# Substitutions at a nanobody's interface with a DUF3219 protein

The starting design is a 112-residue nanobody that sits across a helix and an adjacent strand of its target, a DUF3219 domain-containing protein from Bacillaceae. All structures and changes in binding described here are computed, not measured at the bench.

Target: MKQNLFINDFKIEAEQIMHQFVEKDGRKVNKLTIDFIVSHEDYHDVTTLLYKNNFDVKVPDSNLSFQAKISNYATSITNLYEENSKGTFHLELQEM

Starting design: EVQLVESGGGLVQAGGSLRLSCVASGITGDILIDAWYRQPPGNERDWVATIFHGSTKYADSVKGRFTVSRDNAKNTLYLQMNSLEPEDTATYYCWDKILEIWGQGTLVTVSS

A model of the two together, with the target as the first chain:
């Protein structure tokens, strides 16, 4: 079941969201691992969004809201010339 | 751990050409490597070229001589450097804006 995620008010319907706590400087912080699908139509906006340095992240269904940076990512959308092409994004966000 | 690895540097005479390559390792899938920088001996790291969605931009000092490109099938970023001058001597680095990581660098030496 897809879940909604907002990054800087940009809505992403994630195929999977995994939330965990990790330790940073002696405190417990949020980390999200997100897999989502990006269409040919949306890939420019998604990649432009991800070129920001800092992200306001909200997951309403889990009452999560925090500021994050990208700690890792991988994608299959490097060559989306064809109409109806879709790619995957793997994104890891860690609270700052 | 994701690492960027440059290659193709070396010693070349003024007026010559080199092609630099940059690849990512330590990842399944692709990342969007998007820029070249260079650091001349004893100087700060300077921006050289950027490619974003097929659009390219260049520092004034390299316009018309250098070309940045990406082979998406190989997930490789290239810098074609033509008409090299001694002032192009530097360690060249690739950059991924999203992860904010640098490559290890490849040395280019242009002799007169």
């Amino acid at each position: 079941m897809k879940q909604n995620l907002f990054i800087n008010d940009f809505k992403i319907e994630a195929e999977q969201i995994m939330h965990q706590f990790v330790e940073k400087d002696g405190r417990k912080v949020n980390k999200l691992t997100i897999d989502f699908i990006v269409s040919h139509e949306d890939y420019h906006d998604v990649t432009t969004l991800l070129y920001k340095n800092n992200f306001d992240v909200k997951v309403p269904d889990s009452n999560l809201s925090f500021q994050a940076k990208i700690s890792n990512y991988a994608t299959s959308i490097t060559n989306l010339y064809e109409e109806n092409s879709k790619g995957t994004f793997h994104l890891e966000l860690q609270e700052m | 751990e994701v690492q960027l690895v440059e290659s193709g540097g070396g010693l070349v005479q003024a007026g010559g050409s080199l092609r630099l390559s940059c690849v990512a390792s330590g990842i399944t899938g692709d990342i969007l490597i998007d820029a070249w920088y260079r650091q001349p001996p004893g100087n700060e790291r300077d921006w050289v070229a950027t490619i974003f969605h097929g659009s390219t931009k260049y520092a004034d000092s390299v316009k018309g001589r250098f070309t940045v490109s990406r082979d998406n099938a190989k997930n490789t970023l290239y810098l074609q450097m033509n008409s090299l001058e001694p002032e192009d001597t530097a360690t060249y680095y690739c950059w991924d804006k999203i992860l904010e990581i640098w490559g290890q660098g490849t040395l280019v030496t242009v002799s007169s």

Numbering is sequential along each chain, rather than by an antibody scheme. CDR1 runs beside the target strand, where binder Asp30 pairs its backbone with that of target Thr75. In CDR2, Phe52 and His53 rest on the target helix. CDR3 spans both elements, with Ile98 against target Leu50, Tyr51, Ile70 and Tyr73, while framework Asn72 reaches target Thr78. This design is the current lead until a trial improves on it.

## Trial 1: p.His53Ser

The CDR2 substitution p.His53Ser is predicted to be deleterious. Histidine lies against target Tyr43, His44 and Thr47 and hydrogen-bonds to the threonine. Serine may cover too little of the helix in this background, but the variant cannot be placed reliably. The current lead keeps His53.

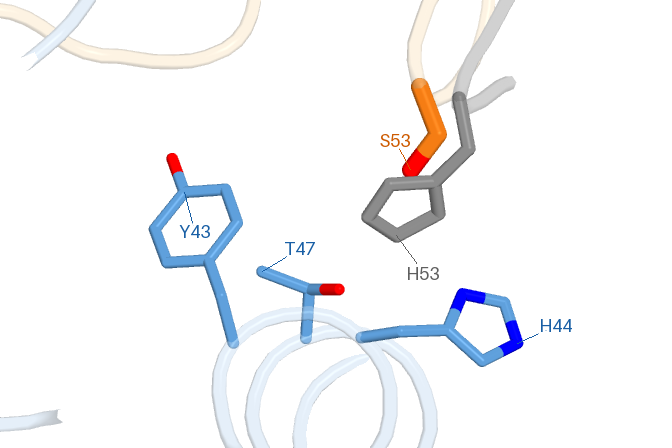
Close-up of p.His53Ser, with the old side chain in gray, the new one in orange, and target Tyr43, His44 and Thr47 in blue. In every panel, a dashed line is a polar contact in that particular model; the text goes by what most predictions agree on, which may be fewer bonds.

## Trial 2: p.Lys97Ile

With p.Lys97Ile in CDR3, the modelled interaction gets weaker, so lysine stays. It leans on target Tyr51 and hydrogen-bonds to target Asn53. Isoleucine has neither its reach nor its polar tip, a plausible cost, although the variant's position is too uncertain to confirm it.

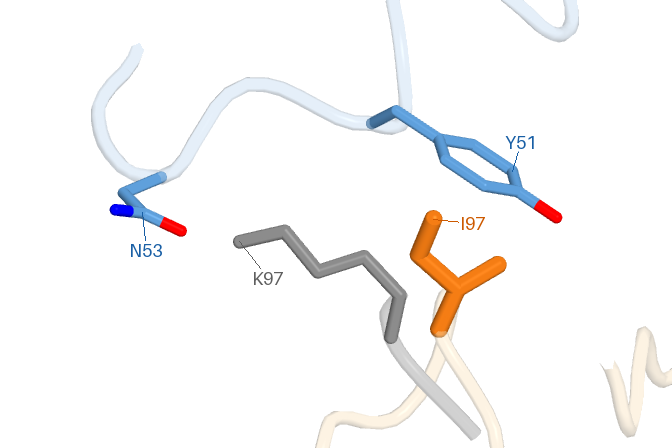
The p.Lys97Ile variant laid onto the earlier design's pose, beside target Tyr51 and Asn53.

## Trial 3: p.Asp30Ile

The p.Asp30Ile variant is expected to be a stronger binder and becomes the current lead. This CDR1 residue keeps its backbone hydrogen bond and packing with target Thr75 and now also reaches target Thr78. Nonpolar contact with the threonines probably outweighs the accompanying losses: binder Leu32 leaves target Thr47, and binder Asp34 loses its hydrogen bond to target Tyr51.

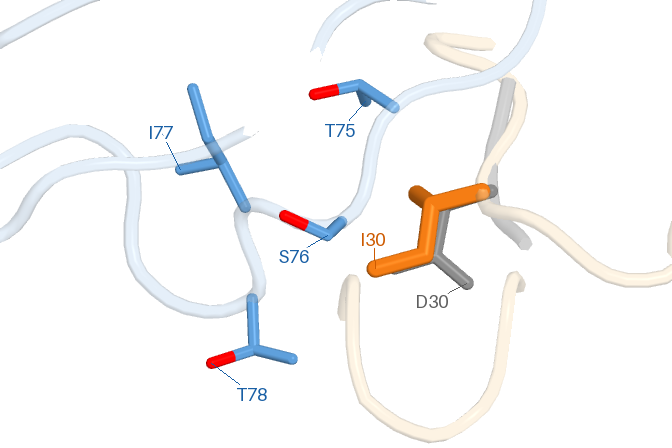
The p.Asp30Ile site with target Thr75, Ser76, Ile77 and Thr78.

## Trial 4: p.Ile31Ser

Next along CDR1, p.Ile31Ser is predicted to destabilize the complex and is dropped. Isoleucine rests against target Tyr73, whereas serine only grazes it. The aromatic ring seems to need a larger, nonpolar partner.

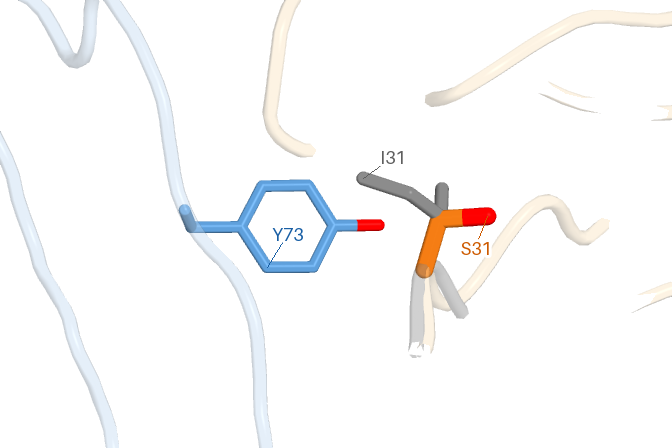
The p.Ile31Ser site beside target Tyr73.

## Trial 5: p.Ile98Gln

In CDR3, p.Ile98Gln is predicted to be strongly deleterious. Isoleucine nestles among target Leu50, Tyr51, Ile70 and Tyr73, where helix meets strand. The glutamine variant has no dependable binding mode, perhaps because burying an amide in this hydrophobic patch is costly. Binder Ile98 stays.

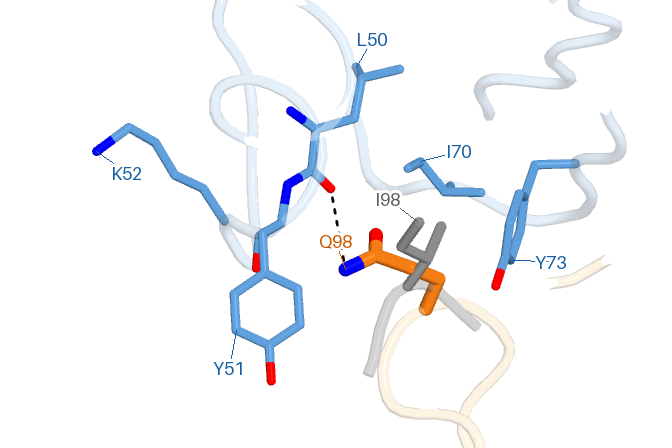
View of p.Ile98Gln with target Leu50, Tyr51, Ile70 and Tyr73.

## Trial 6: p.Leu99Ile

The neighboring substitution, p.Leu99Ile, is predicted to stabilize the complex and is carried forward. Leucine contacts target Asn72 and Tyr73; isoleucine keeps both and adds target Ile70. Branching closer to the backbone appears to fit the strand better, even though binder Lys97 gives up a hydrogen bond to the backbone of target Tyr51.

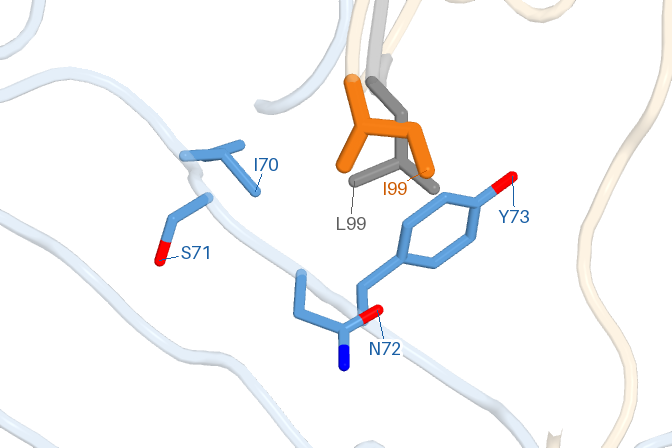
View of p.Leu99Ile with target Ile70, Ser71, Asn72 and Tyr73.

## Trial 7: p.Phe52Gln

With p.Phe52Gln in CDR2, the modelled interaction gets stronger, and the current lead takes glutamine. Phenylalanine touches target Thr48 and Tyr51, glutamine only the tyrosine. Binder His53 gains contact with target Tyr51 but loses a backbone hydrogen bond to target Tyr81. The loop may settle differently, though these contacts do not clearly explain the gain.

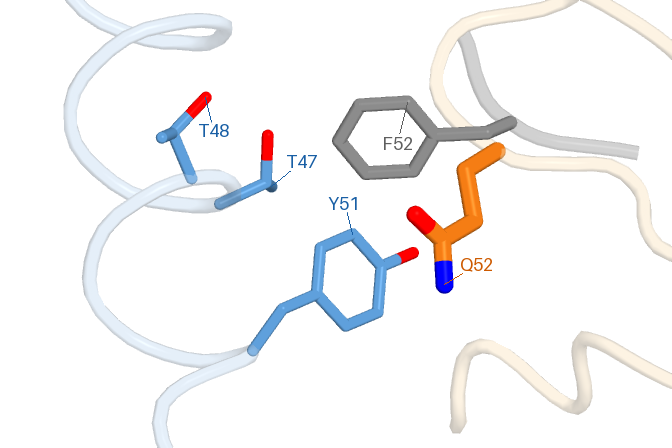
Close-up of p.Phe52Gln with target Thr47, Thr48 and Tyr51.

## Trial 8: p.Ile31Leu

Back in CDR1, p.Ile31Leu is predicted to be neutral, so isoleucine remains. Either side chain lies against target Tyr73. Binder Leu32 picks up a backbone hydrogen bond to target Tyr51 and contact with target Thr75, without net benefit. Taken with the serine result, this suggests that nonpolar bulk matters more here than branching.

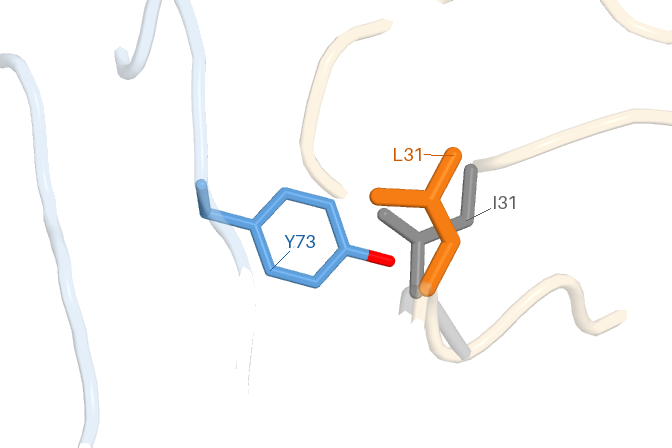
Close-up of p.Ile31Leu with target Tyr73.

## Trial 9: p.Gly29Leu + p.Leu32Ile + p.Asp96Glu

The combination p.Gly29Leu + p.Leu32Ile + p.Asp96Glu is expected to give a much weaker binder and is discarded. In the current lead, CDR1 Gly29 skims target Ala74 and Thr75, while the binder's Leu32 backbone and CDR3 Asp96 both hydrogen-bond to target Tyr73. The variant cannot be positioned with confidence. Lost glycine flexibility or disturbed geometry around the tyrosine could be responsible, but no single substitution can be blamed.

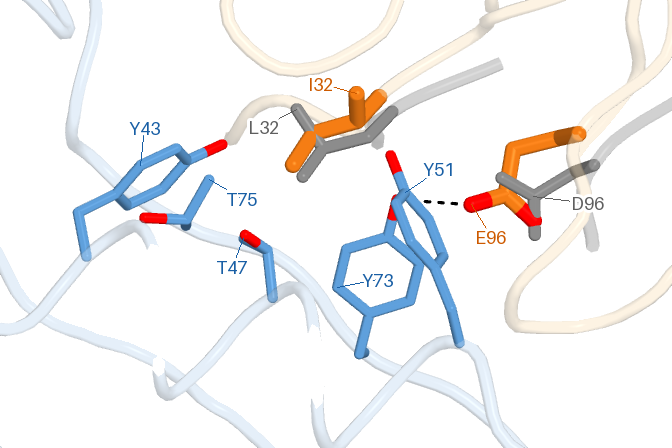
The p.Leu32Ile + p.Asp96Glu sites with target Tyr43, Thr47, Tyr51, Tyr73 and Thr75.

## Trial 10: p.Glu100Arg

The CDR3 charge reversal p.Glu100Arg leaves the modelled interaction about the same and is not adopted. Glutamate forms a salt bridge with target Lys69, whereas arginine merely brushes target Asn53. Binder Ile99 also loses a contact it has by now made with target Ser71. The salt bridge apparently contributes little.

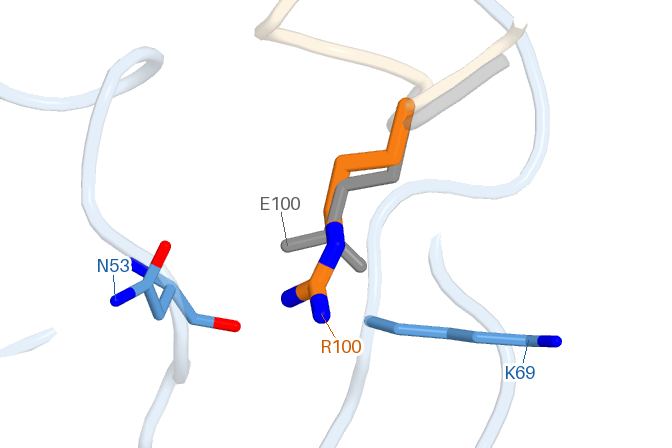
The p.Glu100Arg site with target Asn53 and Lys69.

## Trial 11: p.His53Asp

In CDR2, p.His53Asp is predicted to be neutral, and histidine stays. It now lies against target His44, Thr47, Thr48 and Tyr51. Aspartate retains packing only with target His44, but keeps the hydrogen bond to target Thr47 and adds one to that histidine. Polar bonding may compensate for the smaller footprint on the helix.

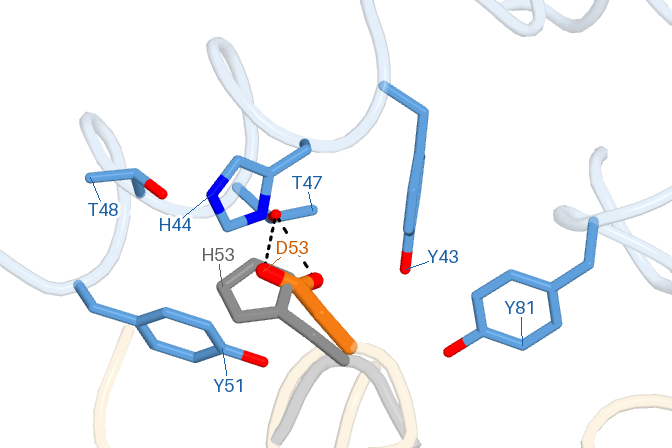
View of p.His53Asp with target residues including His44, Thr47, Thr48 and Tyr51.

## Trial 12: p.Ile33Thr

The CDR1 substitution p.Ile33Thr is predicted to destabilize the complex greatly and is set aside. Both residues make only glancing contact with target Tyr73. Binder Leu32 gains packing against that ring, and binder Glu100 loses its salt bridge, which hardly explains so large an effect. Isoleucine may instead support the nanobody's own loop structure.

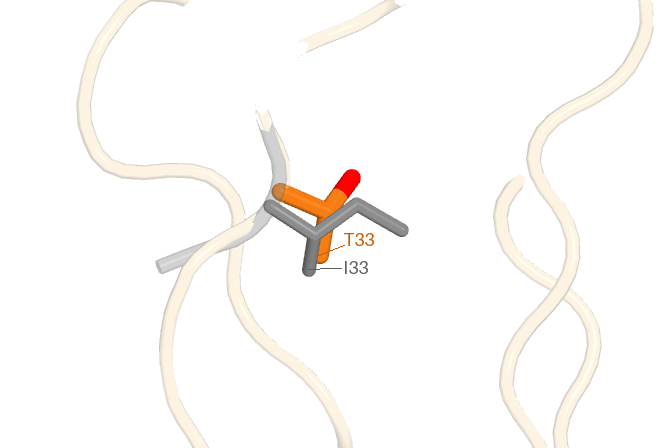
Close-up of p.Ile33Thr, with no target residue near enough to be drawn.

## Trial 13: p.Lys97His

With p.Lys97His in CDR3, the nanobody is expected to be a weaker binder, so lysine is retained. Histidine still leans on target Tyr51, but hydrogen-bonds to its backbone instead of to target Asn53. Binder His53 also regains its backbone bond to target Tyr81. Together with the isoleucine result, this suggests that lysine's long, charged reach toward target Asn53 matters.

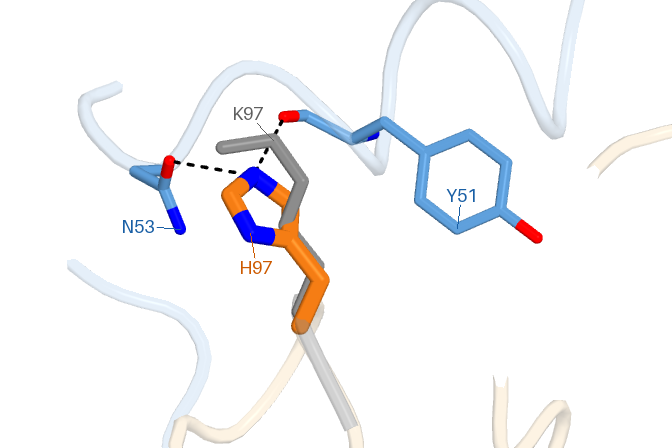
Close-up of p.Lys97His with target Tyr51 and Asn53.

## Trial 14: p.Leu32Phe

After p.Leu32Phe in CDR1, the modelled interaction gets far weaker. Leucine's backbone hydrogen-bonds to target Tyr73, and no trustworthy arrangement emerges with phenylalanine. A rigid ring may crowd the site and prevent that close backbone approach. The current lead keeps Leu32.

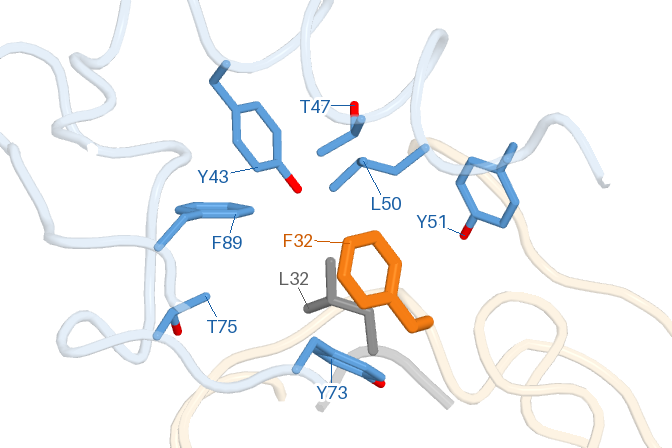
The p.Leu32Phe site with target residues including Tyr43, Tyr51, Tyr73 and Phe89.

## Trial 15: p.Asp96Arg

The CDR3 substitution p.Asp96Arg is predicted to be severely deleterious and is rejected. Aspartate both touches and hydrogen-bonds to target Tyr73. Arginine is much longer, oppositely charged and a hydrogen-bond donor, so it probably cannot fill that role, though its contacts cannot be assigned reliably.

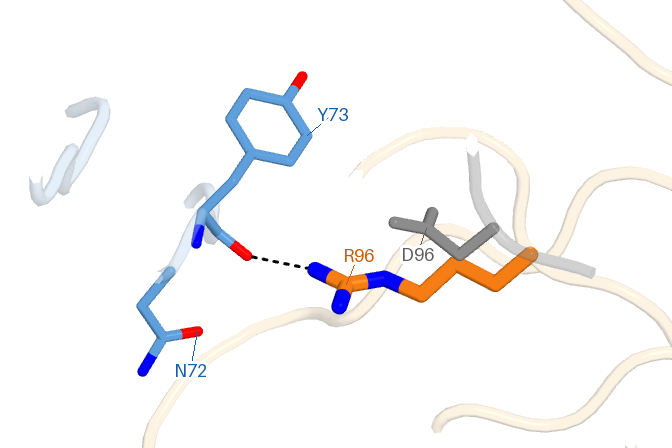
View of p.Asp96Arg with target Asn72 and Tyr73.

## Trial 16: p.Ile30Asp

The CDR1 reversion p.Ile30Asp is expected to make a far weaker binder, so isoleucine stays. The backbone hydrogen bond with target Thr75 survives, but packing against target Thr75, Ser76 and Thr78 disappears, and binder Ile99 loses target Ser71. As in trial 3, nonpolar side-chain contact seems to add something that backbone pairing cannot supply.

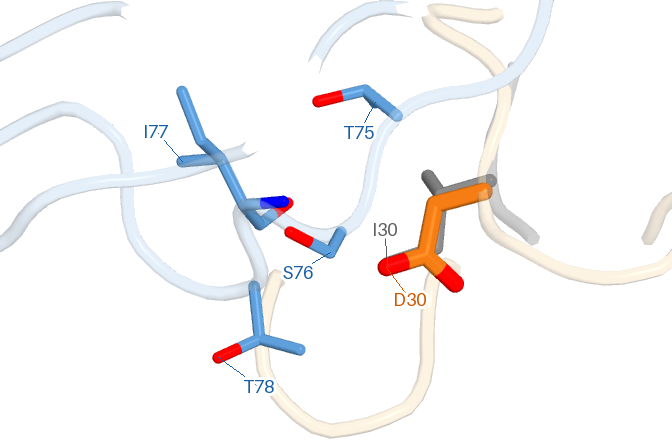
Close-up of p.Ile30Asp with target Thr75, Ser76, Ile77 and Thr78.

## Trial 17: p.Ile99Thr

In CDR3, p.Ile99Thr is predicted to destabilize the complex sharply and is not kept. Threonine holds on to target Asn72 and Tyr73 but loses target Ile70 and Ser71, while binder Leu32 gains packing with the tyrosine. Threonine shares isoleucine's branching, so nonpolar reach evidently matters too. Leucine likewise misses target Ile70.

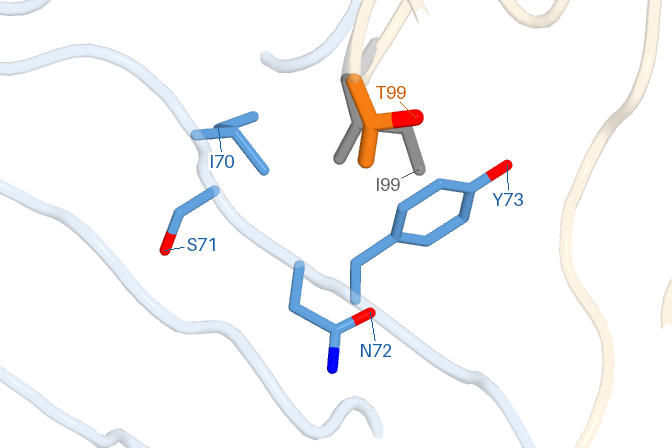
The p.Ile99Thr site with target Ile70, Ser71, Asn72 and Tyr73.

## Trial 18: p.Ile30Phe + p.Gln52Phe + p.His53Asp

With p.Ile30Phe + p.Gln52Phe + p.His53Asp, the modelled interaction gets much weaker, and the current lead stands. Binder Phe30 keeps the backbone pairing but trades target Thr78 for Ile77. Binder Phe52 regains target Thr48, binder Asp53 engages only target His44, and binder Leu32 gains packing with target Tyr73. Separately, phenylalanine at 52 fares worse than glutamine and aspartate at 53 is predicted to be neutral, but their shares here, and that of Phe30, are unresolved.

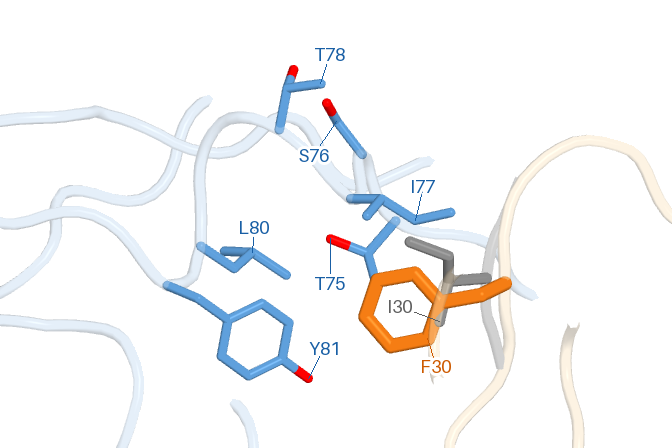
The p.Ile30Phe site with target residues including Thr75, Ser76, Ile77 and Thr78.

## Trial 19: p.Ile27Ala + p.His53Ser + p.Ser55Glu

The combination p.Ile27Ala + p.His53Ser + p.Ser55Glu is predicted to be beneficial and becomes the current lead. In CDR1, Ala27 gives up contact with target Ala74, and CDR2 position 55 has no persistent target partner before or after. Binder Ser53 covers less helix than histidine, but touches target His44 and hydrogen-bonds to target Thr47 and Thr48, including the latter's backbone.

Binder Leu32 gains a backbone bond to target Tyr51 and packing with target Tyr73, while binder Glu100 loses its salt bridge. Serine's bonds may help, yet p.His53Ser alone is predicted to be deleterious in the starting design. Context probably matters, and no single substitution earns the credit.

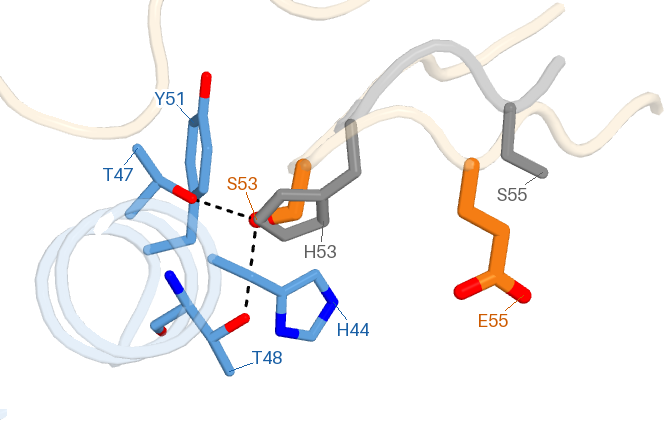
The p.His53Ser + p.Ser55Glu sites with target His44, Thr47, Thr48 and Tyr51.

## The design with p.Ile27Ala + p.Asp30Ile + p.Phe52Gln + p.His53Ser + p.Ser55Glu + p.Leu99Ile

This is the best design overall. It is expected to be a far stronger binder than the starting nanobody, and its interface is modelled with confidence.

Final design: EVQLVESGGGLVQAGGSLRLSCVASGATGIILIDAWYRQPPGNERDWVATIQSGETKYADSVKGRFTVSRDNAKNTLYLQMNSLEPEDTATYYCWDKIIEIWGQGTLVTVSS

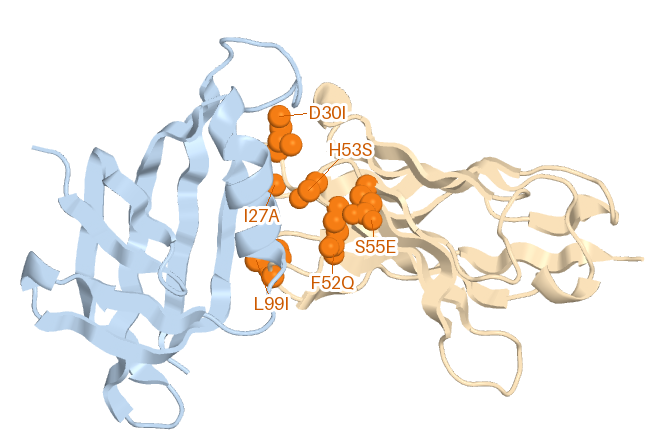
The whole final complex, with the target in pale blue, the binder in pale orange and side chains that differ from the start as orange spheres.

## What this target wants from a binder

The predictions favor an interface built around target Tyr51 and Tyr73, with aliphatic side chains doing much of the packing. Binder Ile98 bridges helix and strand, Ile99 reaches target Ile70, and Ile30 covers target Thr75, Ser76 and Thr78 while pairing with the strand's backbone. Binder position 31 accepts isoleucine or leucine against target Tyr73.

The favored polar contacts run from binder Asp96 to target Tyr73, from binder Lys97 to target Asn53, and from the binder's Leu32 backbone to both tyrosines. Facing the helix, binder position 52 does better with glutamine than phenylalanine, and position 53 suits a hydrogen-bonding residue, with serine favored only alongside other substitutions. The salt bridge from binder Glu100 looks dispensable.

On the binder, the predictions argue against polar replacements for the isoleucines at 30, 31, 98 and 99, an aromatic ring at 32, arginine at 96, and isoleucine or histidine at 97. They also favor leaving Ile33 alone, however little of the target it touches.